Scientist: The target is a kinesin-like protein from barley, Hordeum vulgare subsp. vulgare.

Its sequence is: MLEDNKSARRDDNLDNSLKIRHLTEEKRNLDANYDKLVEDVNQLLNLGEAQGGVIRTQKANHLKEKEKLTEENYNLKLQVDKLSKSEDKLNDEIVVLNLHIDVLKKGIENLIKRRDELKIQIADQLKALEKNQEKLKMIRDILDG

The starting minibinder is: MSALGRRFVRESTEATAAAARLNARTDRVQAAGNGLETQIRLNQELVRDYDALIERFRRILAM

Structure prediction before any mutation:
């Protein structure tokens, strides 16, 4: 009875030993998988940090270029405004000069008209003078005669 | 006085009056002629002045 109990206890011990061996192997496999997962997570965190650094550098560079272009745009707008005001002044001067040109052209037309009226008057006066001179000759011929 | 003497005095008087009228007419015609000559000369000067001013305006327009 005691030896039969000892043999049955020895078979139970062998079954438990195989179960312990199997669980130990499963634990060893889970530990290896966990270690691999931790390594993979750390690699992903390092990659995310590197990508964040590249993005921050790119954003800083874009901000600098945007600020440069904004300043250039403002300076160009000031130059356009100055040139626009200069153009307006020159256009006003052209209007004044065109008024003077028109006055001079109309002045020439009027002066020609007045001159031509005088030429007609001179022609009529010369005819009247010729008749006067003929009268004087007739009177002088009577008196000297 | 005789008829001939009266005729002589009448014709002499009438001829002297005719000469006076003719002299006065001559003075008026001569004054009118001098006035016309002066006006013609002045008007010719004005024509030259208008021509000069027309050329001045044309020169300004050519600037």

Every structure and every effect on binding discussed here is computed, not measured.

What does G33L/E37A/I54L do to the starting binder?

Colleague: It is predicted to weaken binding greatly. In the starting design, loop residue G33 grazes target L129 and N132, while on helix 2, E37 rests against target L129 and I54 against target L111 and I112. The mutant has no reliable modelled placement. Losing a flexible glycine, trimming E37 or reshaping I54 could each be responsible, so the cause stays open. The starting design remains the running best.

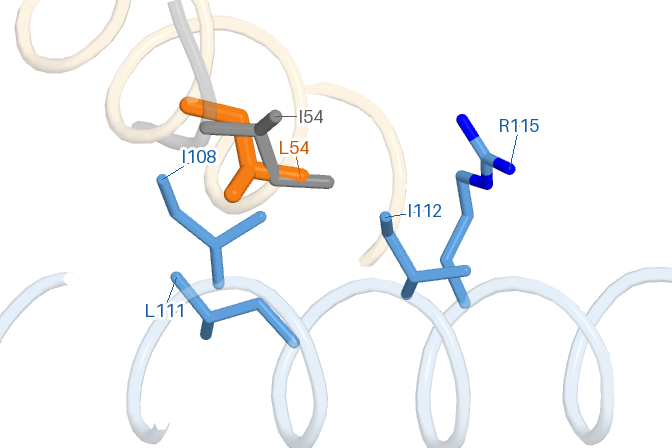
I54L is shown near target I108, L111, I112 and R115, with the mutant overlaid on the earlier pose, the old side chain gray, the new one orange and target residues blue. Each close-up shows one of several predicted models, with close polar atoms joined by dashes; a bond that most other predictions lack is treated as absent in the text.

Scientist: What about D51F, on helix 2?

Colleague: Predicted affinity is much lower. The binder's D51 forms a salt bridge with target R115, and with phenylalanine there, no convincing complex emerges. Removing the arginine's charge partner, adding a bulky ring, or both may explain it. D51 stays.

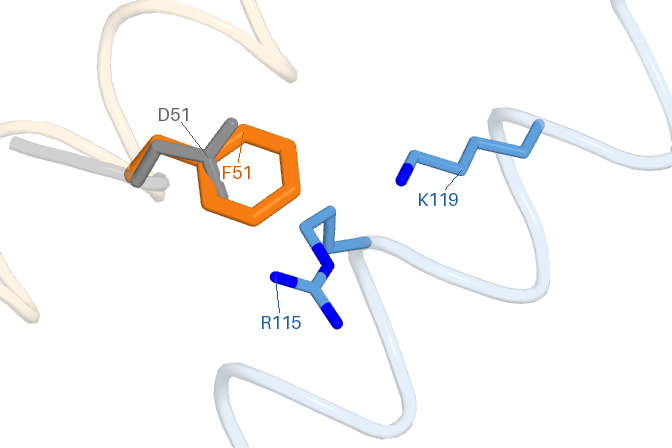
D51F is shown with target R115 and K119, the mutant overlaid on the earlier pose.

Scientist: And R25D, on helix 1?

Colleague: That is predicted to impair binding, and it is dropped. Binder R25 only brushes target I139, yet the aspartate mutant cannot be placed with confidence. The mutation reverses a charge, but so faint a contact does not explain the loss.

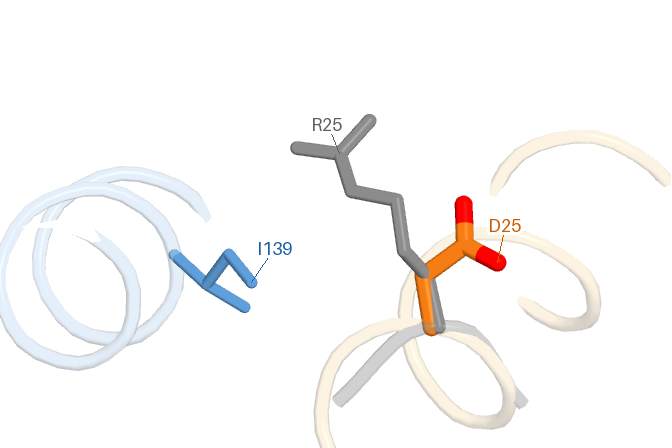
R25D appears beside target I139, with the mutant superimposed on the earlier pose.

Scientist: How does F57W fare?

Colleague: It is predicted to strengthen binding greatly. On helix 2, F57 lies against target L104, G107, I108 and L111. Tryptophan keeps those contacts and adds a hydrogen bond to the backbone of target L104. A glycine among aliphatic residues plausibly leaves room for the larger ring, whose NH offers a donor that phenylalanine lacks.

The binder also shifts. Its M1 now touches target E93 and makes a backbone hydrogen bond with it, and its F8 meets target L97. Meanwhile, binder L22 leaves target I139 and L143, and binder V29 loses its backbone hydrogen bond to target N132. The gain may therefore reflect the new seating as well as the ring itself. This mutant becomes the running best.

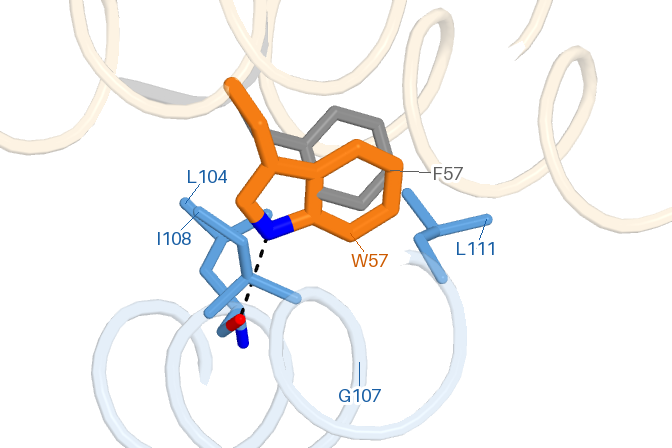
F57W is shown among target L104, G107, I108 and L111.

Scientist: With W57 in place, what does A3P do?

Colleague: Predicted affinity is about the same. Neither alanine nor proline makes a lasting target contact here, at the start of helix 1. Proline is often tolerated in a helix's first turn, which may be why it costs nothing evident. It is not carried forward.

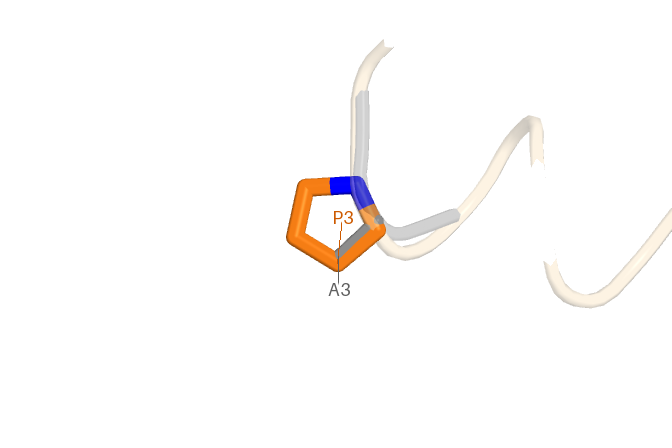
A3P is shown, with no target residue near enough to draw.

Scientist: And A32G, in the loop between the helices?

Colleague: It leaves predicted binding essentially unchanged. The position has no steady contact with the target before or after, so the lost methyl group seems to matter little. The running best keeps A32.

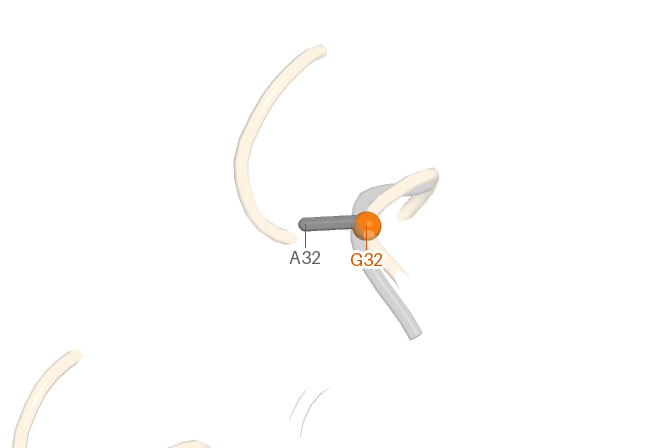
A32G is shown, with no target residue within drawing range.

Scientist: What happens with S2Y?

Colleague: Predicted affinity is far lower. Binder S2, in the N-terminal loop, only skims target E93, and the tyrosine mutant has no dependable bound arrangement. A large ring might be hard to accommodate there, but the old contact gives no clear explanation. Serine is retained.

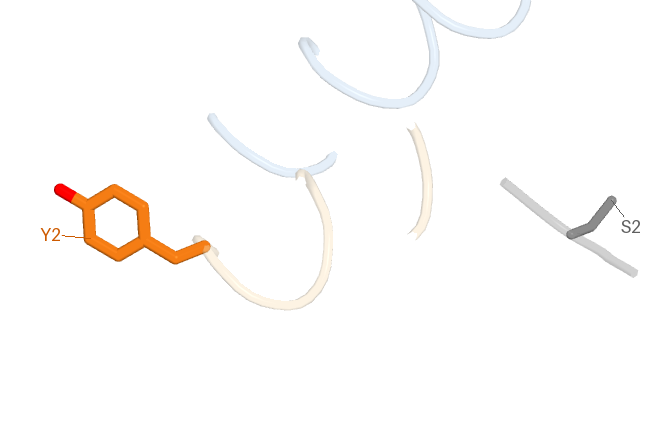
S2Y is shown with the mutant overlaid on the earlier pose and no target residue close enough to draw.

Scientist: What comes of Q30E/N43K/W57M?

Colleague: The combination is predicted to improve binding. On helix 1, Q30 barely reaches target L118 and Q121, whereas E30 forms a salt bridge with target R114 and both touches and hydrogen-bonds to target Q121. On helix 2, N43 contacts target L118 and I122 and hydrogen-bonds to target Q125. K43 keeps all that and adds packing and a hydrogen bond with target Q121. Lysine suits such a mixed surface, with a long nonpolar stem and a polar tip.

Binder M57 still lies against target L104, I108 and L111, but gives up tryptophan's hydrogen bond and the contact with target G107. Elsewhere, binder L61 gains target I101, and binder I54 loses target I108. The new polar links may outweigh the losses, though no single mutation can be credited. All three enter the running best.

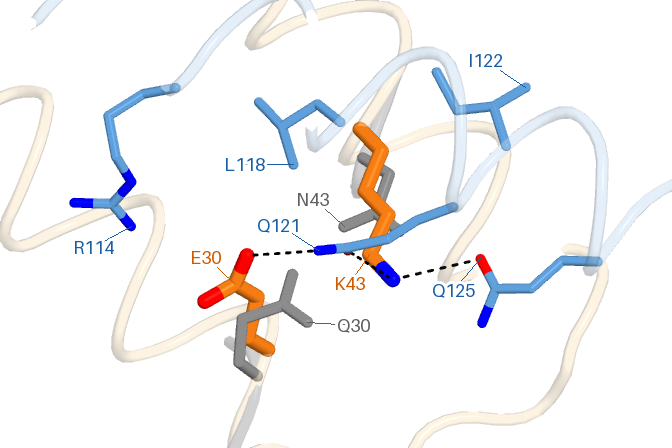
N43K and Q30E are shown with target R114, L118, Q121, I122 and Q125.

Scientist: From there, what does M1K/D27W/Y50E do?

Colleague: It is predicted to impair binding severely. In the running best, M1 contacts target E93 and L97, D27 on helix 1 pairs with target R114, and Y50 on helix 2 lies across target L111, R114, R115 and L118. The mutant yields no trustworthy pose and is discarded. Y50E is a reasonable suspect, since glutamate cannot replace a broad aromatic surface even with arginines nearby, but its effect is not isolated.

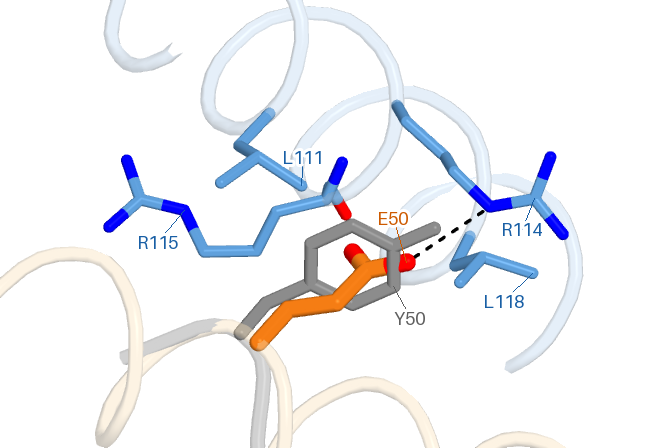
Y50E is shown with target L111, R114, R115 and L118.

Scientist: How about V9I/R21E/D27E, all on helix 1?

Colleague: Predicted binding holds about level. Binder V9 touches target H100, and the larger isoleucine reaches target L97 too. Binder position 21 has no steady contact with either charge. E27 keeps the negative charge of D27, yet the salt bridge to target R114 fades to a glancing touch. The gain and loss may cancel, or both may be minor. The running best is unchanged.

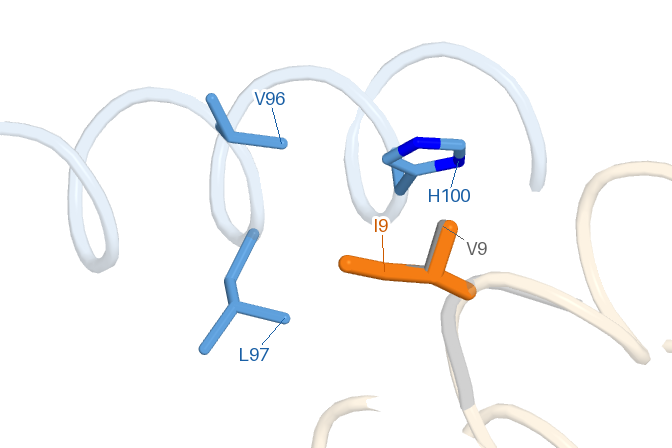
V9I is shown near target V96, L97 and H100.

Scientist: What is the result of N23D/E30I/R58M?

Colleague: There is no appreciable change in predicted affinity. On helix 1, D23 preserves the hydrogen bond that N23 makes to target N110. Binder I30 loses glutamate's salt bridge to target R114 and hydrogen bond to target Q121, which it now only brushes. On helix 2, R58 grazes target I108 and I112, while methionine settles against that I108. The added nonpolar contact might compensate, or the E30 links may be dispensable. None of these mutations is kept.

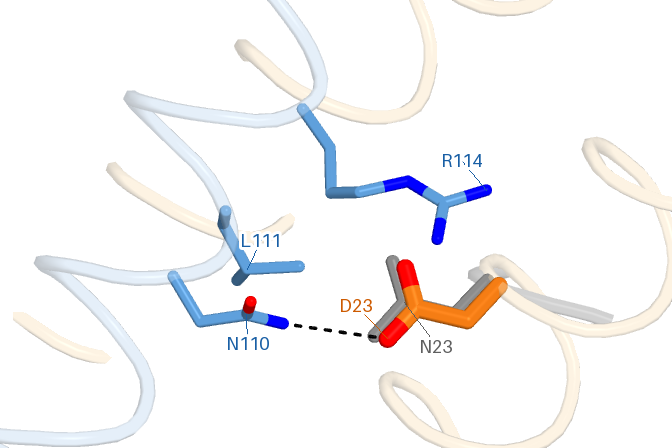
N23D is shown with target N110, L111 and R114.

Scientist: And M1R/A19I/I60M?

Colleague: That mutant is predicted to bind much more weakly. It alters M1, which meets target E93 and L97, A19 on helix 1, which sits against target L111, and I60 on helix 2, which touches target L104. No reliable complex is modelled afterward. Isoleucine could crowd a space that fits alanine, but either of the other mutations could also be responsible. The set is dropped.

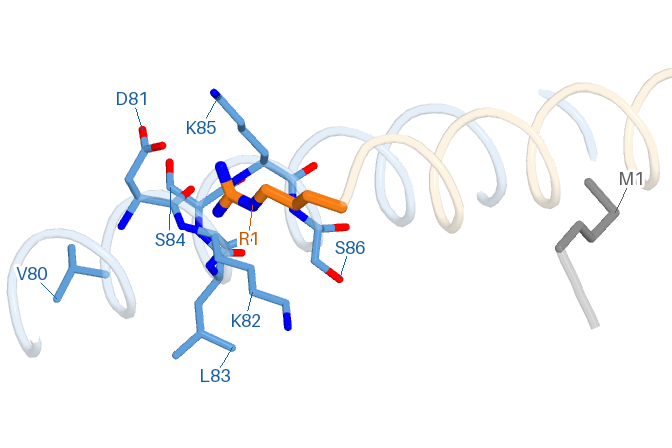
M1R is shown with target V80 through S86, the mutant overlaid on the earlier pose.

Scientist: What does D27H/L36M/V47S give?

Colleague: Much the same predicted affinity. On helix 2, M36 covers target Q125, A128 and L129 just as leucine does, in keeping with their similar size and nonpolar character. Binder S47 only skims target R115, L118 and K119, where valine packs, and binder H27 lacks the salt bridge to target R114.

The hydrogen bonds from binder N23 to target N110 and from binder E30 to target Q121 also disappear, as does the contact of binder L46 with target L118. The contacts do not explain why these losses cost so little. The running best stays.

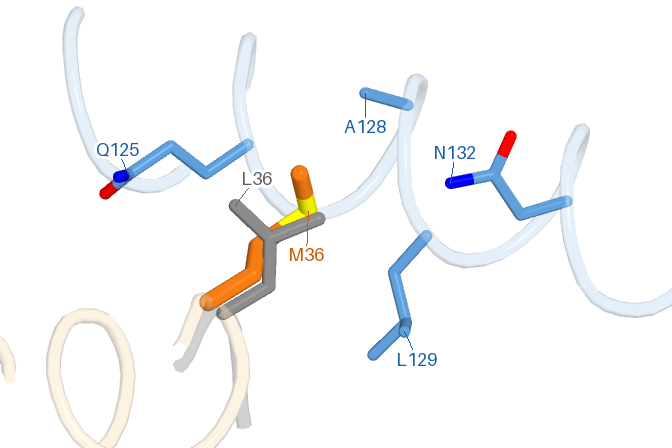
L36M is shown beside target Q125, A128, L129 and N132.

Scientist: What about L53N alone?

Colleague: It is predicted to weaken binding sharply. L53, on helix 2, rests against target L111, and the asparagine mutant has no well-defined placement. A shorter, polar side chain is probably a poor partner for that leucine, and asparagine also favors helices less. It is not adopted.

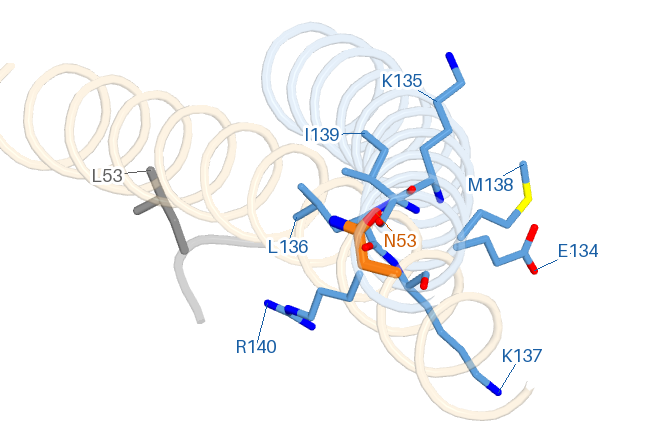
L53N is shown with target E134 through R140, the mutant superimposed on the earlier pose.

Scientist: And L53F, at the same position?

Colleague: Predicted affinity is again far lower, with no credible pose to show how the ring would meet target L111. Phenylalanine is hydrophobic, so polarity alone cannot account for both results. Together they suggest that the position depends on leucine's size and shape, whether against the target or within the binder's own fold. L53 remains.

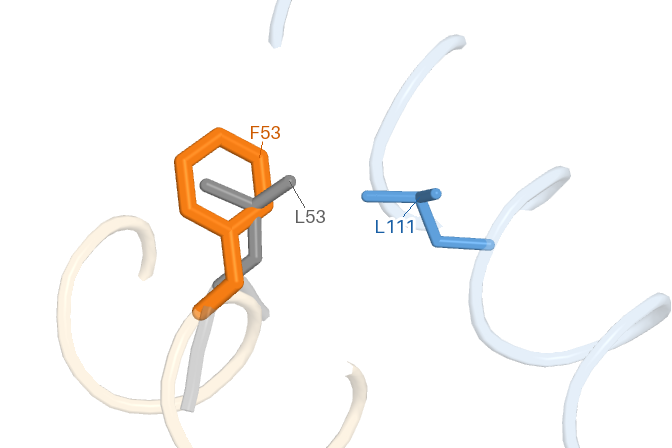
L53F is shown next to target L111.

Scientist: How does S12R turn out?

Colleague: It is predicted to impair binding heavily. S12, on helix 1, hydrogen-bonds to target H100 and fits against both that histidine and target L104. The arginine mutant cannot be positioned reliably, perhaps because a long, charged side chain does not fit where serine sits so close. The running best keeps S12.

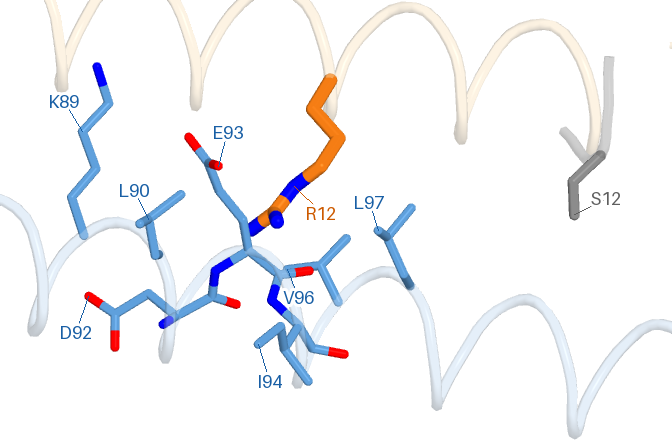
S12R is shown with target residues including K89, E93, V96 and L97, the mutant overlaid on the earlier pose.

Scientist: What happens with M1H/D27Y/E30M?

Colleague: Predicted binding hardly moves. Binder H1 merely brushes target E93, losing methionine's backbone hydrogen bond there and its contact with target L97. Neither Y27 nor M30 can form a salt bridge with target R114, and M30 touches target Q121 without a hydrogen bond. Binder A19 also leaves target L111, and binder N23 loses its bond to target N110. These contacts appear dispensable in this setting, though nothing shows what makes up for them. The mutant is not kept.

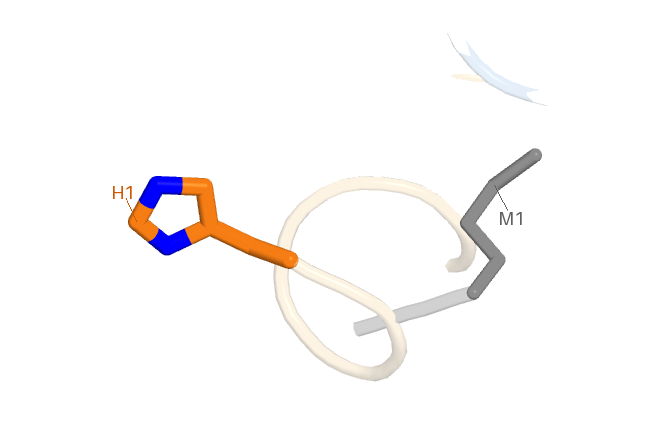
M1H is shown with the old binder overlaid on the new pose and no target residue near enough to draw.

Scientist: Which design is best overall?

Colleague: The one carrying Q30E/N43K/F57M relative to the start, with position 57 passing through tryptophan on the way. Its predicted affinity is much higher than the starting design's, and its interface is modelled with confidence.

Its sequence is: MSALGRRFVRESTEATAAAARLNARTDRVEAAGNGLETQIRLKQELVRDYDALIERMRRILAM

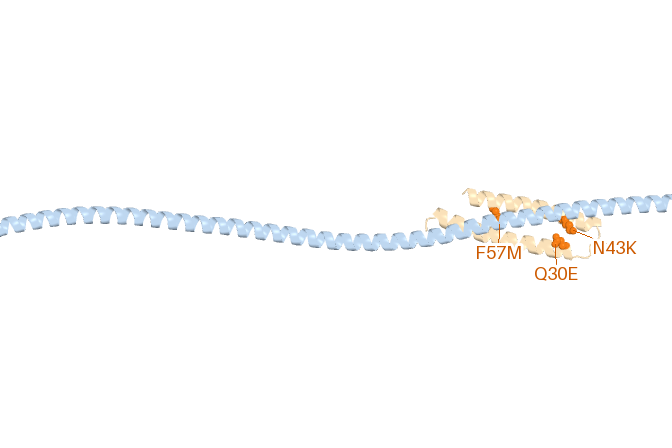
The whole final complex is shown with the target pale blue, the binder pale orange and the side chains that differ from the start as orange spheres.

Scientist: So what does this target want from a binder?

Colleague: The predictions favor a long, mostly nonpolar face laid along the target helix from I101 to L129. Binder helix 2 supplies it through L36, I40, V47, Y50, L53, I54, M57, I60 and L61, while F8, V9 and S12 on helix 1 gather around target H100. Single mutations give the clearest guidance: leucine at binder position 53, aspartate at 51 opposite target R115, and a small hydrogen-bonding residue at 12. At binder position 57, tryptophan is favored over phenylalanine, and methionine serves in combination with E30 and K43. Those two add polar links around target Q121, although the salt bridges to target R114 appear replaceable.

The predictions disfavor asparagine or phenylalanine at binder position 53, phenylalanine at 51 and arginine at 12. They also disfavor S2Y and R25D, so a residue with little target contact is not necessarily free to change. Keeping the binder's aromatic Y50, small A19 and flexible G33 looks prudent, though that evidence comes only from combined mutations.